# Mutations in a minibinder against a DUF5071 domain-containing protein

The target was a DUF5071 domain-containing protein from Gammaproteobacteria.

Target sequence: MRIIPNSKSDDEACENLSRVTDAEIIPYIYELLEWLQDINWPVAQHVAERLSKLGLELVEPILVVLNGTDEVWKYWIVSHLLYMVNDQVYQSLELKLRRMKSQPTQSEIKEEVYEAVCELLYTQKQV

Starting binder: MGFTEEEIRILVGFIARSLKRALTFPGEEKPAPDVAELKYSFHNFGYNATDEDIRILKEEAKKRV

All structures and binding effects here were computed, and experiments might show otherwise.

## Candidate 1: R17F

The R17F variant showed far poorer predicted binding than its parent, the starting binder. R17, in binder helix 1, had rested against target V72, Y75 and W76 and formed a salt bridge with E112. Phenylalanine could offer packing but no charge, a possible cause, although the variant could not be placed reliably.

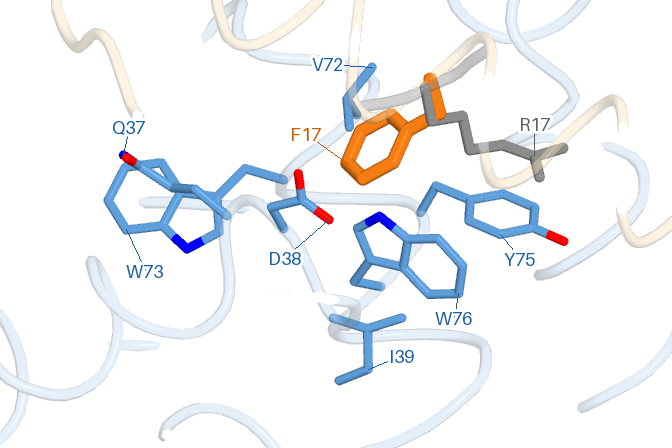
R17F overlaid on the parent's pose near target V72, Y75 and W76, with the old side chain gray, the new one orange and target residues blue. Only one of the repeated predictions is pictured each time, with dashes for its possible hydrogen bonds; only those that persist from model to model count as bonds in the text.

## Candidate 2: R17I

Set against the parent, R17I was predicted to bind much more weakly. Its binding position was uncertain, but a short, branched hydrocarbon could not have replaced arginine's charge pairing with target E112.

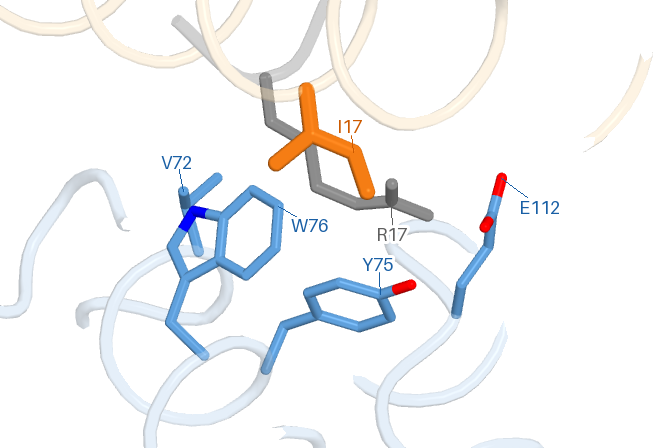
R17I with target V72, Y75, W76 and E112.

## Candidate 3: R21L+E29Y

By the model's account, R21L+E29Y likely diminished binding greatly. R21, in binder helix 1, had hydrogen-bonded to target Q37, leaned on Q37 and W41, and paired with D70. Binder loop residue E29 had only grazed target S7, K8 and W35. No dependable complex emerged, and neither mutation could be blamed alone.

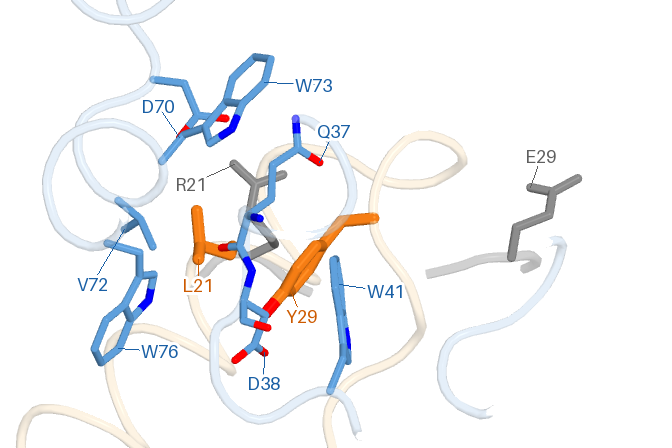
R21L+E29Y overlaid on the parent's pose near target Q37, W41 and D70.

## Candidate 4: K20R+F45M

K20R+F45M was logged as likely much looser than the parent in the model. In binder helix 1, R20 kept lysine's salt bridge to target E111. In helix 2, F45 had covered target I39, Q45 and H80, whereas M45 reached only I39. Binder F14 also lost contact with target I39. Thinner packing may have contributed, but the two mutations were not separated.

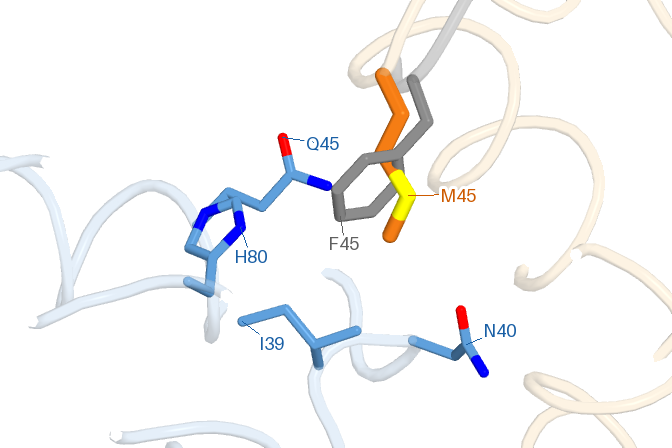
F45M with target I39, N40, Q45 and H80.

## Candidate 5: K20A

For K20A, the computed verdict was a severely impaired binder. Alanine removed the helix 1 charge that had paired with target E111. This suggested that the salt bridge mattered, though there was no trustworthy structure to check.

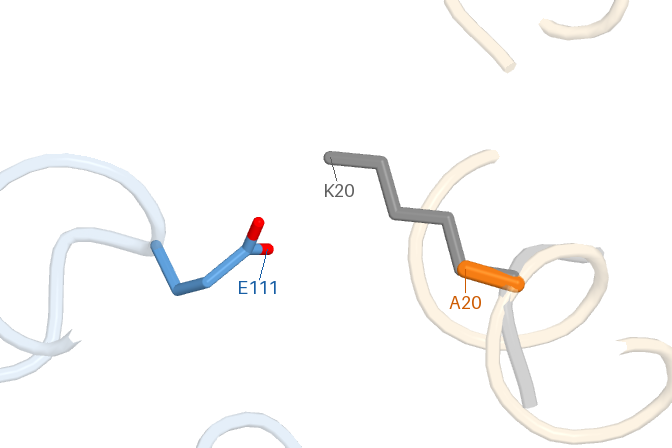
K20A overlaid on the parent's pose beside target E111.

## Candidate 6: R21Q+E29I

The R21Q+E29I variant was expected to bind far less tightly than the parent. Glutamine lacked the charge that binder R21 had offered target D70, while isoleucine replaced an acidic loop residue at the interface's edge. With the binder's placement unresolved, the cause remained open.

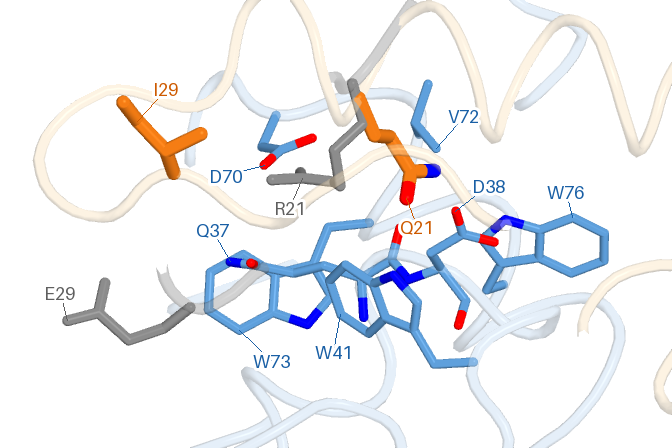
R21Q+E29I overlaid on the parent's pose near target Q37, W41 and D70.

## Candidate 7: K30W+E37Y

K30W+E37Y showed much poorer modelled binding. Binder loop residue K30 had paired with target E34, hydrogen-bonded to Q37 and lain against W35 and W41. E37, in binder helix 2, had paired with target K8 and touched P42. Trading both charges for bulky rings plausibly hurt, but the new contacts could not be established.

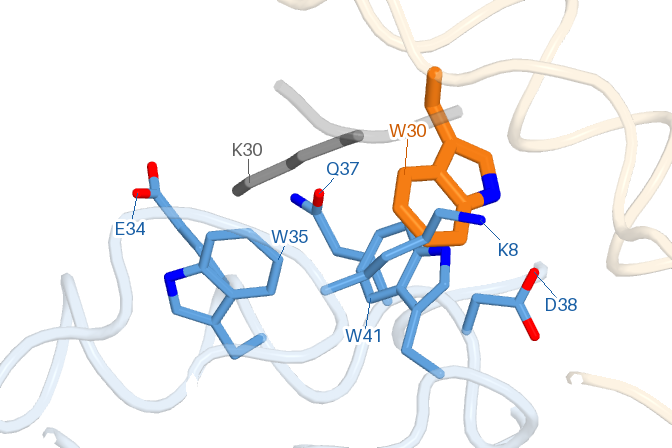
K30W overlaid on the parent's pose near target E34, W35, Q37 and W41.

## Candidate 8: F14S

Set against the parent, F14S was predicted to bind more tightly. F14, in binder helix 1, had contacted target I39 and W76, with a backbone hydrogen bond to N40. Serine gave up I39, kept the other contacts and added a further hydrogen bond to N40. A small hydroxyl apparently suited the space beside this amide better than a large ring. F14S became the parent.

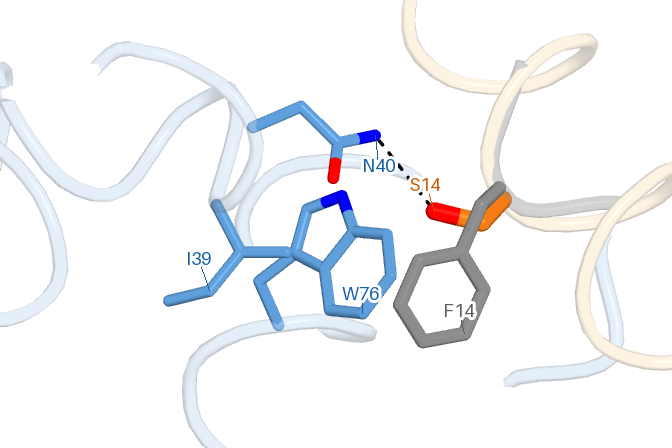
F14S with target I39, N40 and W76.

## Candidate 9: F45P

According to the model, F45P likely diminished binding. Proline lost the ring's contacts with target I39, Q45 and H80, and may also have strained binder helix 2. Binder S41 and N44 gained hydrogen bonds to target Q45, seemingly too little to compensate.

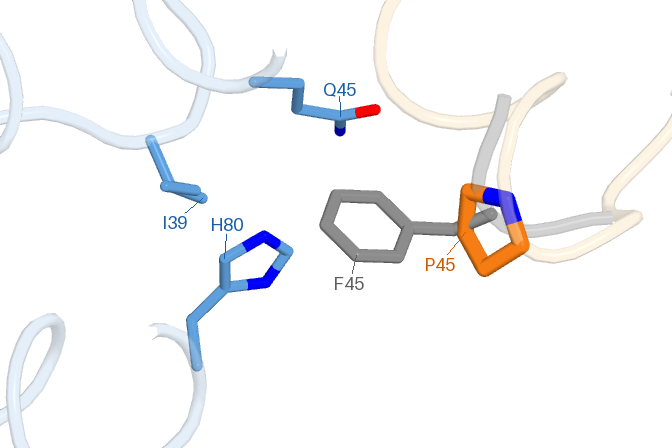
F45P with target I39, Q45 and H80.

## Candidate 10: S18N

S18N was logged with a prediction of far looser binding than the parent. S18, in binder helix 1, had hydrogen-bonded to both target D38 and N40. Asparagine engaged only D38, and binder S14 lost its backbone bond to target N40. The larger side chain probably fitted this polar loop poorly.

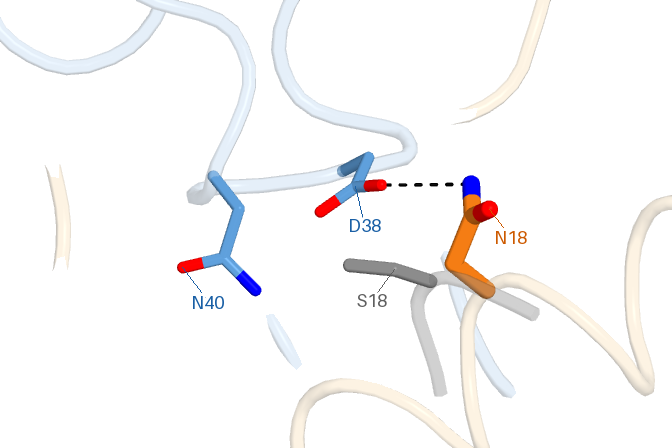
S18N with target D38 and N40.

## Candidate 11: R21H

For R21H, the computed verdict was a roughly equivalent binder. Histidine sat against target Q37 and W41 without arginine's hydrogen bond to Q37 or salt bridge to D70. Those links appeared dispensable, or were offset by ring packing. The parent kept R21.

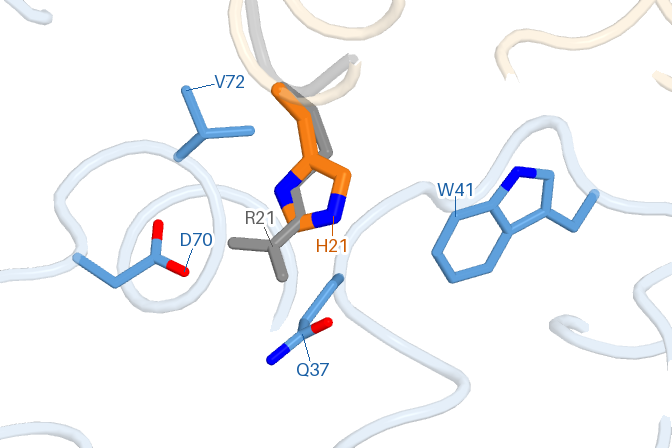
R21H with target Q37, W41, D70 and V72.

## Candidate 12: R17V

The R17V variant was expected to bind much less tightly than the parent. Valine kept contact with target Y75 and W76 and added V72, but lost the E112 salt bridge. Binder R21 also reached target V72, and binder Y40 hydrogen-bonded to target H46. Since packing survived, the missing charge seemed the likelier cause.

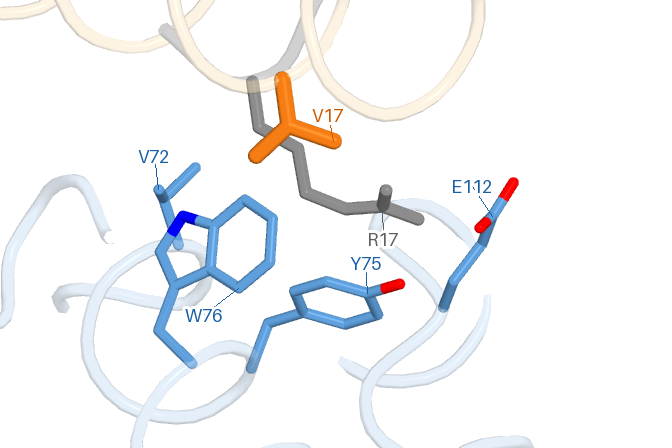
R17V with target V72, Y75, W76 and E112.

## Candidate 13: K20Y

K20Y showed far poorer predicted binding. Tyrosine lost the salt bridge to target E111 and found no lasting partner, and the binder shifted on the target. Together with K20A, this pointed to a need for positive charge here.

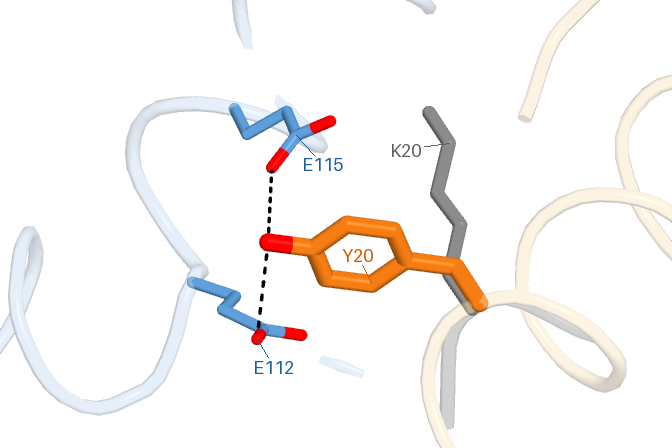
K20Y near target E112 and E115, with the parent overlaid on the variant's pose.

## Candidate 14: R17H

Compared with the parent, R17H bound more weakly in the model. Histidine touched target Y75, W76 and E112 and hydrogen-bonded to the E111 backbone, but formed no salt bridge. Binder R21 gained contact with target V72, while binder S14 lost its backbone bond to target N40. Histidine's polar contact may explain why the penalty was milder than valine's.

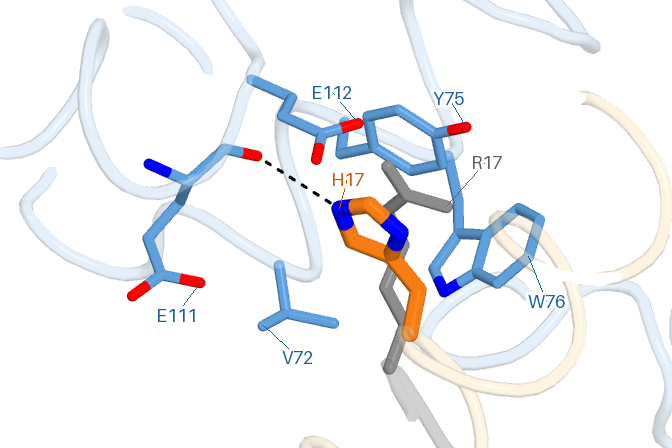
R17H with target Y75, W76, E111 and E112.

## Candidate 15: T24R+P31S

By the model's account, T24R+P31S likely enhanced binding. In the binder loop, serine replaced proline's packing against target K8 with a hydrogen bond and kept the backbone bond to W41. In helix 1, T24 had lacked a stable partner, and R24 merely brushed target T69 and D70. Binder S14's backbone bond to target N40 and binder R21's salt bridge to target D70 both disappeared.

The new hydrogen bond may have helped, as may extra positive charge near D70, but neither mutation was tested alone. Both joined F14S in the parent.

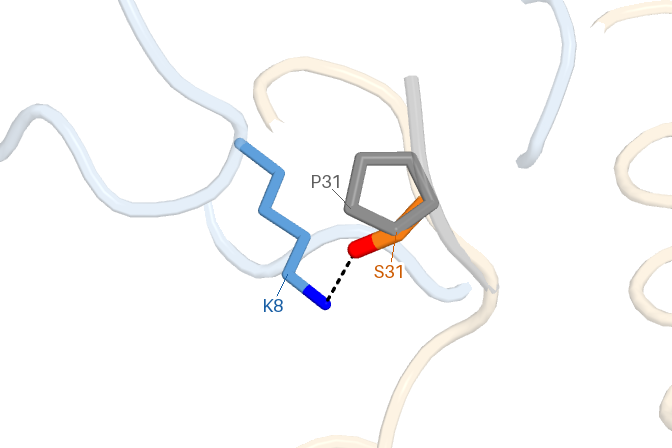
P31S with target K8.

## Candidate 16: R24E+K30D

R24E+K30D was logged as likely looser than the parent in the model. Binder E24 lost the light touch on target T69 and D70. Binder D30 exchanged lysine's packing against target W35 and W41 for a backbone bond to K8, which lost its bond to binder S31.

Elsewhere, binder R9 paired with target E115, and binder R21 regained links to target D70 and the Q37 backbone. Lost tryptophan packing or added negative charge near an acidic surface may have outweighed these gains.

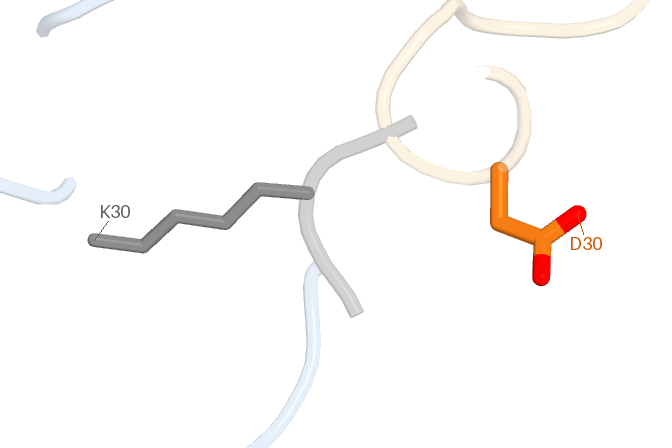
K30D with the parent overlaid on the variant's pose and no target residue near enough to draw.

## Candidate 17: R17F+S31G

For R17F+S31G, the computed verdict was a greatly impaired binder. Binder F17 contacted target V72, Y75, W76 and E112 but lacked arginine's hydrogen bond to Y75 and salt bridge to E112. Binder G31 kept the backbone bond to target W41 and lost the bond to K8, while binder R21 picked up target V72. The result matched earlier R17 replacements, though glycine may have contributed.

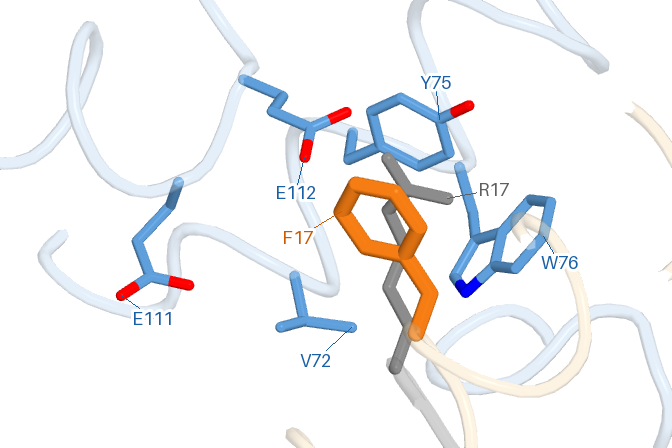
R17F with target V72, Y75, W76 and E112.

## Candidate 18: S31F+S41Q

The S31F+S41Q variant was expected to bind far less tightly than the parent. Binder F31 kept the backbone bond to target W41 and settled against W35 and W41, apparently displacing binder K30. Binder positions 31 and 32 both lost hydrogen bonds to target K8. In binder helix 2, Q41 still touched target N40 but lost serine's hydrogen bond, although binder S14 recovered its backbone bond there. Either larger side chain could have disrupted a close polar fit.

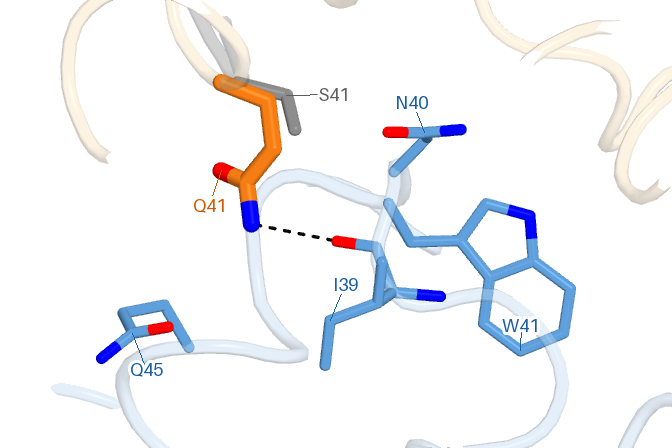
S41Q with target I39, N40, W41 and Q45.

## F14S+T24R+P31S

The best design in the series carried F14S+T24R+P31S. It was predicted to bind far better than the starting binder, with a confidently modelled interface.

Final sequence: MGFTEEEIRILVGSIARSLKRALRFPGEEKSAPDVAELKYSFHNFGYNATDEDIRILKEEAKKRV

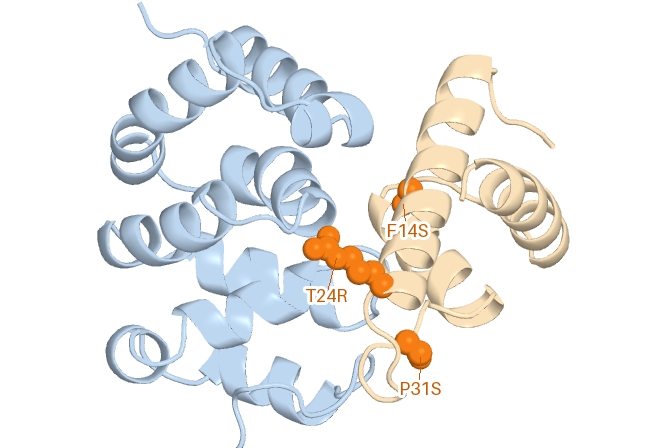
The whole complex, with the target pale blue, the binder pale orange and the side chains of F14S+T24R+P31S as orange spheres.

## What the predictions favored

The predictions favored long, positive side chains on binder helix 1, with K20 meeting target E111 and R17 meeting target E112 while lying against Y75 and W76. Around target D38 and N40, they favored small hydroxyl groups. Single mutations supported binder S14 and S18, whereas S41 was changed only in a pair. Binder F45 supplied a useful ring against target I39, Q45 and H80, and position 21 accepted arginine or histidine.

Paired mutations gave less direct support to binder K30 against target W35 and W41, to binder S31 and E37 as partners for target K8, and to binder R24 near target D70. The changes to avoid were removing the charge at binder position 17 or 20, enlarging S18 to asparagine and placing proline at 45. More tentatively, the predictions also disfavored aromatic rings at 30, 31 and 37 and acidic residues at 24 and 30.